The site in these notes sets a binder a mixed chemical problem. It lies on an OmpA/MotB family protein from Alcaligenaceae, possibly only one domain of it, and these families are best known for gripping the bacterial cell wall. Two helices supply most of the surface. One offers Leu20, Ser23, Asp27, Asn31 and Ala34; the other offers Arg72, Tyr73 and Arg76. Loops add Asp17, Leu18, Ala19, His77 and Gly78. A binder therefore meets negative charge, positive charge and small greasy patches within one footprint, and has to answer each with a suitable side chain.

The binder is an antibody Fv. Its heavy-chain residues carry the prefix H: and its light-chain residues L:, while target residues have no prefix. Numbering runs sequentially along each chain, not by an antibody scheme. The structures and the verdicts here all come from computer prediction; no assay has tested any of them.

Target sequence: MSFRISNEILFPSGQADLALTGSDVLDRLANVLARNPYPLSIEGHTDIIPIQNDRFASNWELATARATSVVRYLSRHGIASDRMRAVGYAHTRPLTTNDTPQGRSTNRRVELIMDIPPAR

Starting binder: VH: QVQLQQPGAELVKPGASVKLSCKASGYTFSVKAIHWVKQRPGHGLEWIGEILPSLDLTNYNEKIQKKATLTADKSSSTAFMQLSSLTSEDSAVYYCARLNPQLVLDVWGAGTTVTVSS VL: DILLTQSPAILSVSPGERVSFSCRASQSVLNYLHWYQQRTNGSPRLLIKYATQSISGIPSRFSGSGSGTDFTLSINSVESEDIANYYCQQDDTLPFTFGSGTKLEIK

Predicted starting complex, target first:
Amino acid sequence: MSFRISNEILFPSGQADLALTGSDVLDRLANVLARNPYPLSIEGHTDIIPIQNDRFASNWELATARATSVVRYLSRHGIASDRMRAVGYAHTRPLTTNDTPQGRSTNRRVELIMDIPPAR
Amino acid sequence: QVQLQQPGAELVKPGASVKLSCKASGYTFSVKAIHWVKQRPGHGLEWIGEILPSLDLTNYNEKIQKKATLTADKSSSTAFMQLSSLTSEDSAVYYCARLNPQLVLDVWGAGTTVTVSS
Amino acid sequence: DILLTQSPAILSVSPGERVSFSCRASQSVLNYLHWYQQRTNGSPRLLIKYATQSISGIPSRFSGSGSGTDFTLSINSVESEDIANYYCQQDDTLPFTFGSGTKLEIK
């Protein structure tokens, strides 16, 4: 089971700290995720446009730091830390074309993937 | 704007209990943790614990004697701390504070001064 | 739990001087250290988050540095309104702890 959240909802441009209003969706997800013990993978994605600033040398650092911010937020909001891992994919896992602004916007996301074991 | 409202003072007798309130406004109360901090004159700040109202999830400072019970009423957007078996060492200012999305205590109440007198 | 030692207990300086507040942790807290100001009869006010990061609405004369066990809060030009107690706080490890505080006095 997976959830996709736009980076524009969660983070200010070029930043990995959650926006002050960006946590509302995570608050709702924490209530759902707290109902079970299943492992969670929190995965950061960017578009193809390289970021380089004083804090982040590449889309790899940015994507991983963003995933980490989400993990830390969830761990403080009822989700056991040992269920989670933070992963950065940078631009390497696009959902759609990077050639249009809409495609790039779709690719800029955090995915939360819950590993539900098969029924016995 | 985010605000936490606390009553200014409570006068109580030794051995009694008191329930301190922290009324939140300007954000969705149930999904943000409320922390409680004690300050005795000359002793600095001491973390008591936290509550996440949506999950009724509490964490207490296990390195000090437990005096506090944290609860929340989502319908009134109010967090409560009940202090029991009060002694003079419980005379202090008690603050509530909200954990923001960046995981820091950015909004504090004005504090409730509890005076335990015989 | 993690002990935060602040030194000195009292700083006394003239207006316009630079001051530095020290906070030492008994073990590494990485960058999970925050600074607060508390004026007489006031509640704590967040000044610096995560050792070095600024807070909207806080004067730019306040800055933070350090990581691990050794942290510094600095005011590059002290003003009379800065008379207060200053506390460091860690949230790396439960229970969360505050430093002993440093009182700033202006001559």

In the starting model, H:Lys32 paired with Asp27 and hydrogen-bonded to Ser23 and Tyr73. H:Leu55 covered Ala34 and Gly78, H:Leu52 lay on His77, and H:Ser54 hydrogen-bonded to Asn31. H:Leu99, H:Leu103 and L:Phe96 rested against Arg76, which also formed a salt bridge with L:Asp91. Each design below was built on the incumbent, the best design up to that point.

The first design combined H:V31R + H:Q102Y + L:Y50W. Together these edits are predicted to destabilize the complex severely, and the incumbent stayed. H:Val31 had sat against Asp27, H:Gln102 had packed on Asp17 and hydrogen-bonded to the backbone of Leu18, and L:Tyr50 had hydrogen-bonded to Arg72. With all three replaced, the model no longer settled on a reliable placement. An arginine facing Asp27 might look attractive on charge alone, so the contacts do not explain the failure or say which edit was to blame.

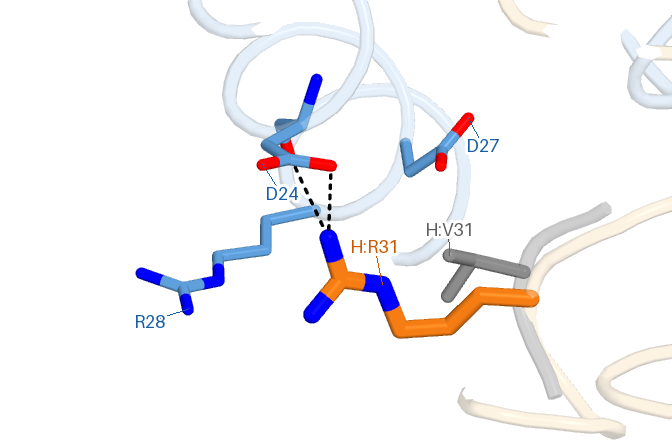
Close-up of H:V31R near target residues Asp24, Asp27 and Arg28, with the old side chain in gray, the new one in orange and the target's residues in blue. These views use one predicted model apiece and draw its polar contacts as dashes; the discussion ignores those that don't recur across predictions.

Next came a single edit in CDR-H2, H:L57R. It is predicted to stabilize the complex, by a plain margin, and it became the new incumbent. H:Leu57 had only grazed Gly78. H:Arg57 made light contacts with Ser75, Gly78 and Ile79, although the hydrogen bond from H:Ser54 to Asn31 disappeared. The likely benefit is reach: a longer side chain could touch more of this edge than leucine did.

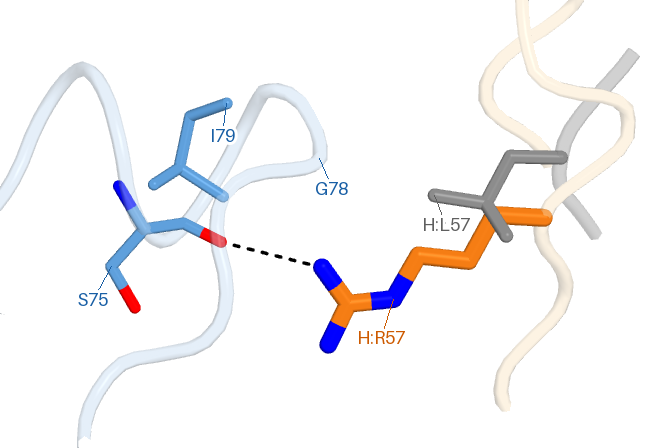
Close-up of H:L57R with target residues Ser75, Gly78 and Ile79.

The following design joined H:P101H + L:D92A + L:L94K. The set is predicted to stabilize the complex plainly, and all three edits were carried forward. H:Pro101 had packed on Leu20 and Ser23; H:His101 packed on Ala19 and Leu20 instead. Neither light-chain position had a steady target contact before or after. Elsewhere, L:Asp91 regained its salt bridge with Arg76, while H:Gln102 lost both its hydrogen bond to the backbone of Leu18 and its packing on Leu20. That salt bridge may have helped, but the gain belongs to the set, since no edit was tested alone.

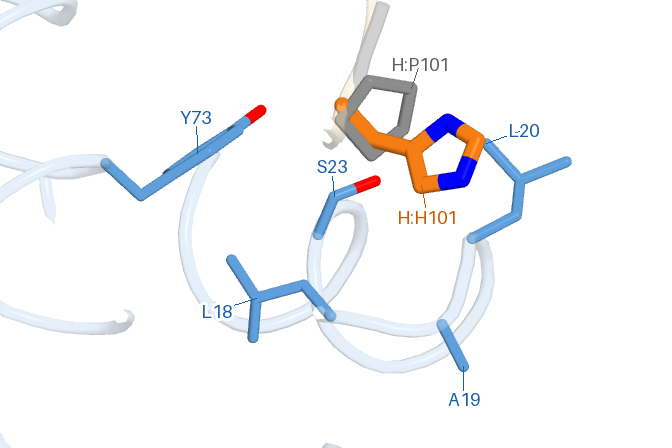
Close-up of H:P101H with target residues Leu18, Ala19, Leu20, Ser23 and Tyr73.

Attention then moved to the middle of CDR-H2 with H:L55R. The edit is predicted to leave stability about where it was, so the incumbent was kept. H:Leu55 had packed on Ala34 and Gly78. H:Arg55 spread lighter contacts over Ala30, Asn31, Ala34, His77 and Gly78. Perhaps the wider reach of the long side chain offset the loss of close greasy packing.

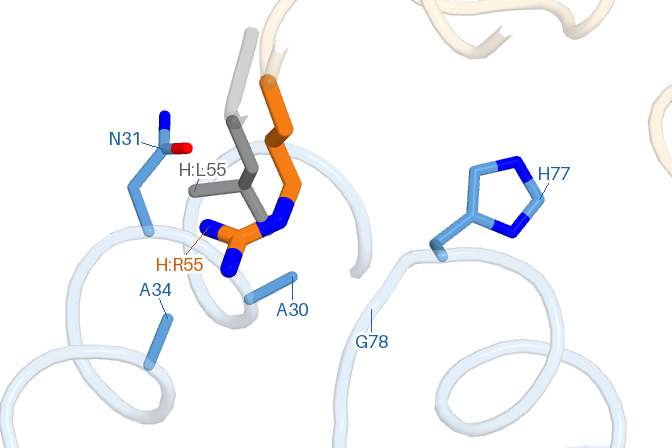
Close-up of H:L55R with target residues Ala30, Asn31, Ala34, His77 and Gly78.

The same arginine returned in company: H:F29S + H:L55R + H:H101V. This combination is predicted to destabilize the complex, and it was set aside. H:Arg55 now hydrogen-bonded to Asn31 and to the backbones of Ala30 and His77. H:Ser29, replacing a phenylalanine with no steady target contact, lightly touched Leu20 and Asp24. H:Val101 packed on Leu18, Leu20 and Ser23, where H:His101 had used Ala19 and Leu20. Meanwhile H:Lys32 gained a salt bridge with Asp24 but lost its hydrogen bond to Tyr73, and H:Val31 came away from Asp27. Because H:L55R had been neutral alone, the penalty probably involves the other edits or their combination; the contacts cannot narrow it further.

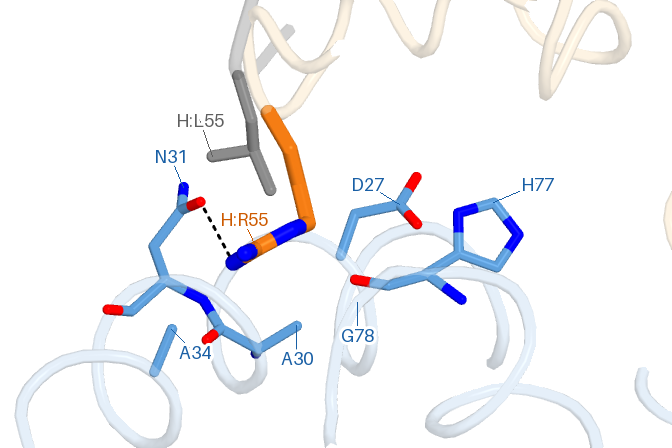
Close-up of H:L55R in the three-edit design, with the old binder laid onto the new pose and target residues Asp27, Ala30, Asn31, Ala34, His77 and Gly78 drawn.

Another three-part design tried H:K32S + H:L55Q + L:D91Y. It is predicted to destabilize the complex heavily, and the incumbent held. In the incumbent, H:Lys32 paired with Asp27 and hydrogen-bonded to Ser23 and Tyr73, H:Leu55 covered Ala34 and Gly78, and L:Asp91 paired with Arg76. The variant had no dependable predicted placement. A plausible reason is charge: neither serine nor tyrosine can replace the salt bridges made by lysine and aspartate. The share owed to H:L55Q remains unknown.

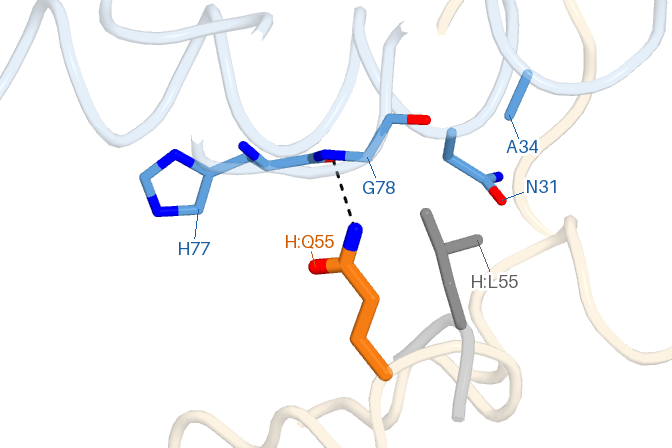
Close-up of H:L55Q with target residues Asn31, Ala34, His77 and Gly78.

A gentler test at the edge of CDR-H1 was H:V31S. Predicted stability is essentially unchanged, and the incumbent remained in place. H:Val31 had packed on Asp27; H:Ser31 kept that contact and added a hydrogen bond to the same residue. The new polar contact may simply have balanced the loss of valine's greasy surface.

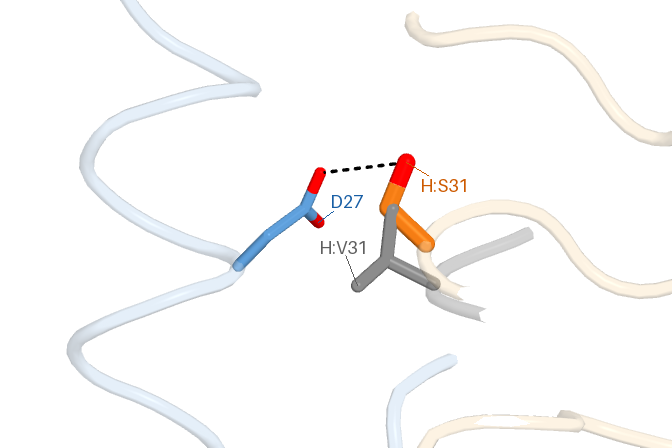
Close-up of H:V31S with target residue Asp27.

The next design changed three residues facing the target's arginines: H:L99F + L:Y32F + L:F96H. As a group they are predicted to destabilize the complex by a large margin, and none was kept. H:Leu99 and L:Phe96 had packed on Arg76, and L:Tyr32 on Arg72. Afterwards the model could not place the binder with confidence. Phenylalanine is still a greasy, aromatic side chain, so the old contacts alone do not show why the loss was so large, or which edit caused it.

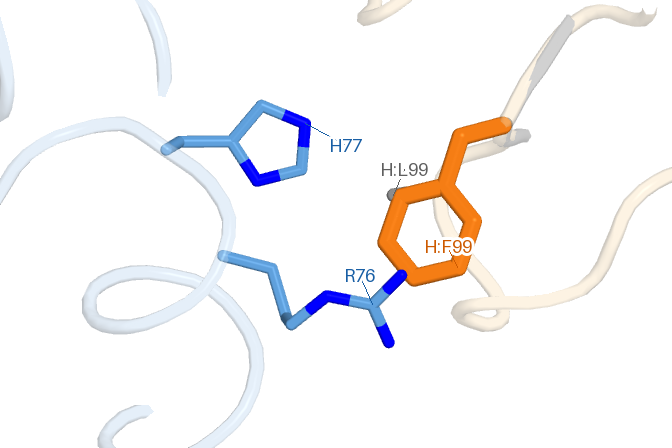
Close-up of H:L99F, with the variant laid onto the earlier design's pose and target residues Arg76 and His77 drawn.

Then came H:L55Q + H:R57F + H:H101N. The trio is predicted to destabilize the complex greatly, leaving the incumbent untouched. Before the edits, H:Leu55 packed on Ala34 and Gly78, H:Arg57 on Gly78, and H:His101 on Ala19 and Leu20. No trustworthy arrangement emerged afterwards. Polar glutamine may suit the greasy face of Ala34 less well than leucine, but three simultaneous changes leave that unproven.

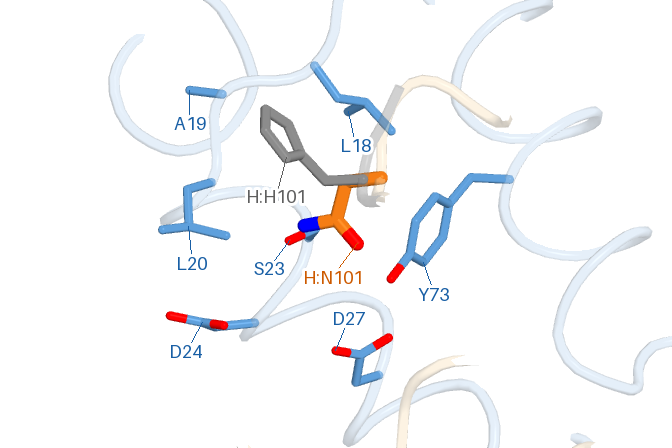
Close-up of H:H101N, with the variant laid onto the earlier design's pose and target residues Leu18, Ala19, Leu20, Ser23, Asp24, Asp27 and Tyr73 drawn.

H:L99N tested one CDR-H3 position alone. The edit is predicted to destabilize the complex, and the incumbent stood. H:Leu99 had packed on Arg76, whereas H:Asn99 hydrogen-bonded to it. H:Gln102 recovered its hydrogen bond to the backbone of Leu18, and L:Asp91 formed a salt bridge with Arg72 as well as a hydrogen bond to it through its own backbone. These polar gains evidently did not compensate in the prediction, perhaps because asparagine offers less greasy surface than leucine.

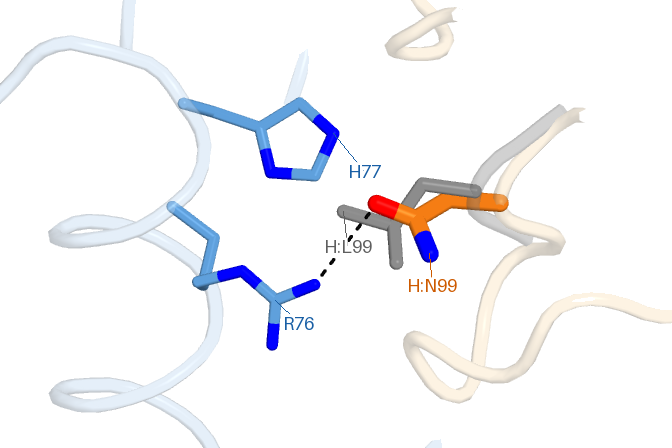
Close-up of H:L99N with target residues Arg76 and His77.

Back in CDR-H2, the edit was H:L55H. It too is predicted to destabilize the complex, and leucine was retained. H:Leu55 had packed on both Ala34 and Gly78; H:His55 packed only on Gly78. Losing the match between two nonpolar side chains at Ala34 is a reasonable explanation.

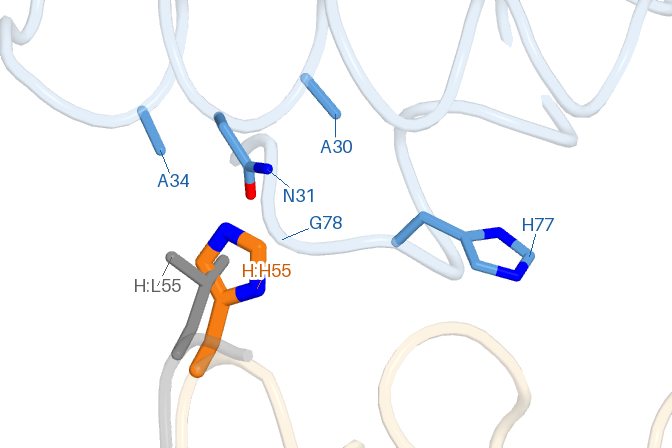
Close-up of H:L55H with target residues Ala30, Asn31, Ala34, His77 and Gly78.

Three polar or charged replacements followed together: H:K32H + H:L99E + H:Q102R. The design is predicted to destabilize the complex drastically, and it was not adopted. H:Lys32 had held Asp27, Ser23 and Tyr73, H:Leu99 had packed on Arg76, and H:Gln102 had made only slight contact with Asp17 and Leu18. The variant's placement was unreliable. Histidine is usually less positively charged than lysine, so a weaker pairing with Asp27 may have contributed, though the three effects cannot be separated.

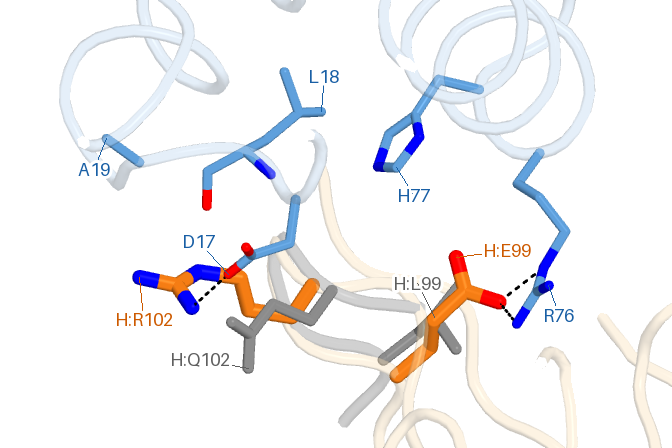
Close-up of H:Q102R and H:L99E with target residues Asp17, Leu18, Ala19, Arg76 and His77.

A much smaller change, H:L103V, trimmed one greasy side chain. Even so, it is predicted to destabilize the complex strongly, and the incumbent was kept. H:Val103 still packed on Arg72, Tyr73 and Arg76, just as H:Leu103 had, and L:Asp91 gained a salt bridge with Arg72. Valine's smaller size may leave the contact less well filled, but the list of contacts does not account for so large a drop.

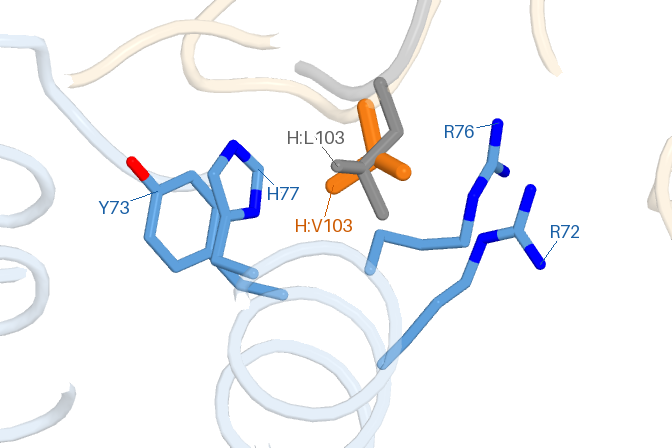
Close-up of H:L103V with target residues Arg72, Tyr73, Arg76 and His77.

The design after that enlarged a small residue in CDR-H1 with H:A33L. This edit is predicted to stabilize the complex plainly, and it replaced the incumbent. H:Ala33 had made no steady target contact; H:Leu33 packed on Arg76, while H:Arg57 lost its packing on Gly78. The extra greasy surface beside the long arginine side chain is the likeliest source of the gain.

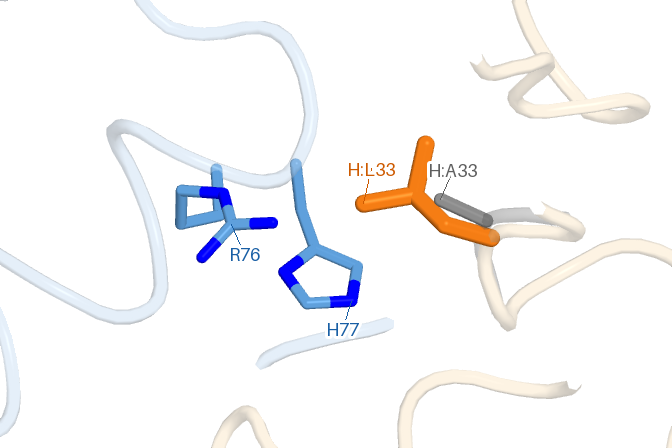
Close-up of H:A33L with target residues Arg76 and His77.

That last design is the overall best. It carries H:A33L, H:L57R, H:P101H, L:D92A and L:L94K, and is predicted to be far more stable in complex than the starting binder.

Final binder: VH: QVQLQQPGAELVKPGASVKLSCKASGYTFSVKLIHWVKQRPGHGLEWIGEILPSLDRTNYNEKIQKKATLTADKSSSTAFMQLSSLTSEDSAVYYCARLNHQLVLDVWGAGTTVTVSS VL: DILLTQSPAILSVSPGERVSFSCRASQSVLNYLHWYQQRTNGSPRLLIKYATQSISGIPSRFSGSGSGTDFTLSINSVESEDIANYYCQQDATKPFTFGSGTKLEIK

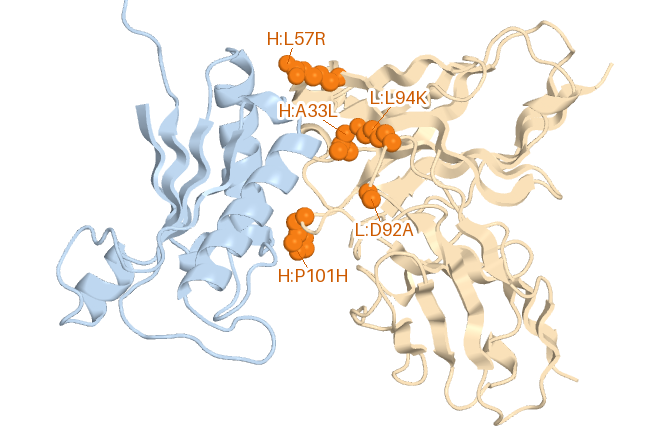
The whole final complex, with the target in pale blue, the binder in pale orange and the side chains that differ from the start shown as orange spheres.

What does this target want from a binder? The predictions favor greasy side chains beside the arginine-bearing helix. Leucine is preferred at H:103, where even valine cost a great deal, and at H:33, where it improved on alanine. At H:99, leucine did better than asparagine, although the final model no longer lists it among the main contacts. L:Phe96 packs on Arg76 and L:Tyr32 both packs on and hydrogen-bonds to Arg72, so keeping both is prudent, though their replacements were tested only together.

Charge needs matching partners. A positive residue at H:32 suits Asp27, and negative residues at L:91 and H:50 pair with Arg76 in the final model. Replacing H:Lys32 or L:Asp91 appeared only in failed combinations, so the advice to keep them is sound but not isolated, and H:Glu50 was never varied.

In CDR-H2, H:55 favors leucine over histidine against Ala34, tolerates arginine, and has no clean test of glutamine. Arginine at H:57 is favored over leucine, and in the final model it hydrogen-bonds to the backbone of Gly78. H:31 accepts either valine or serine beside Asp27. Histidine at H:101 belongs to a successful set, but its own contribution is unresolved, as are those of L:Ala92 and L:Lys94.

The main things to avoid are shrinking the greasy contact at H:103, trading greasy surface for a lone hydrogen bond at H:99, and altering several contact residues at once. New polar contacts alone are a poor guide: more than one design gained them and was still predicted to be less stable.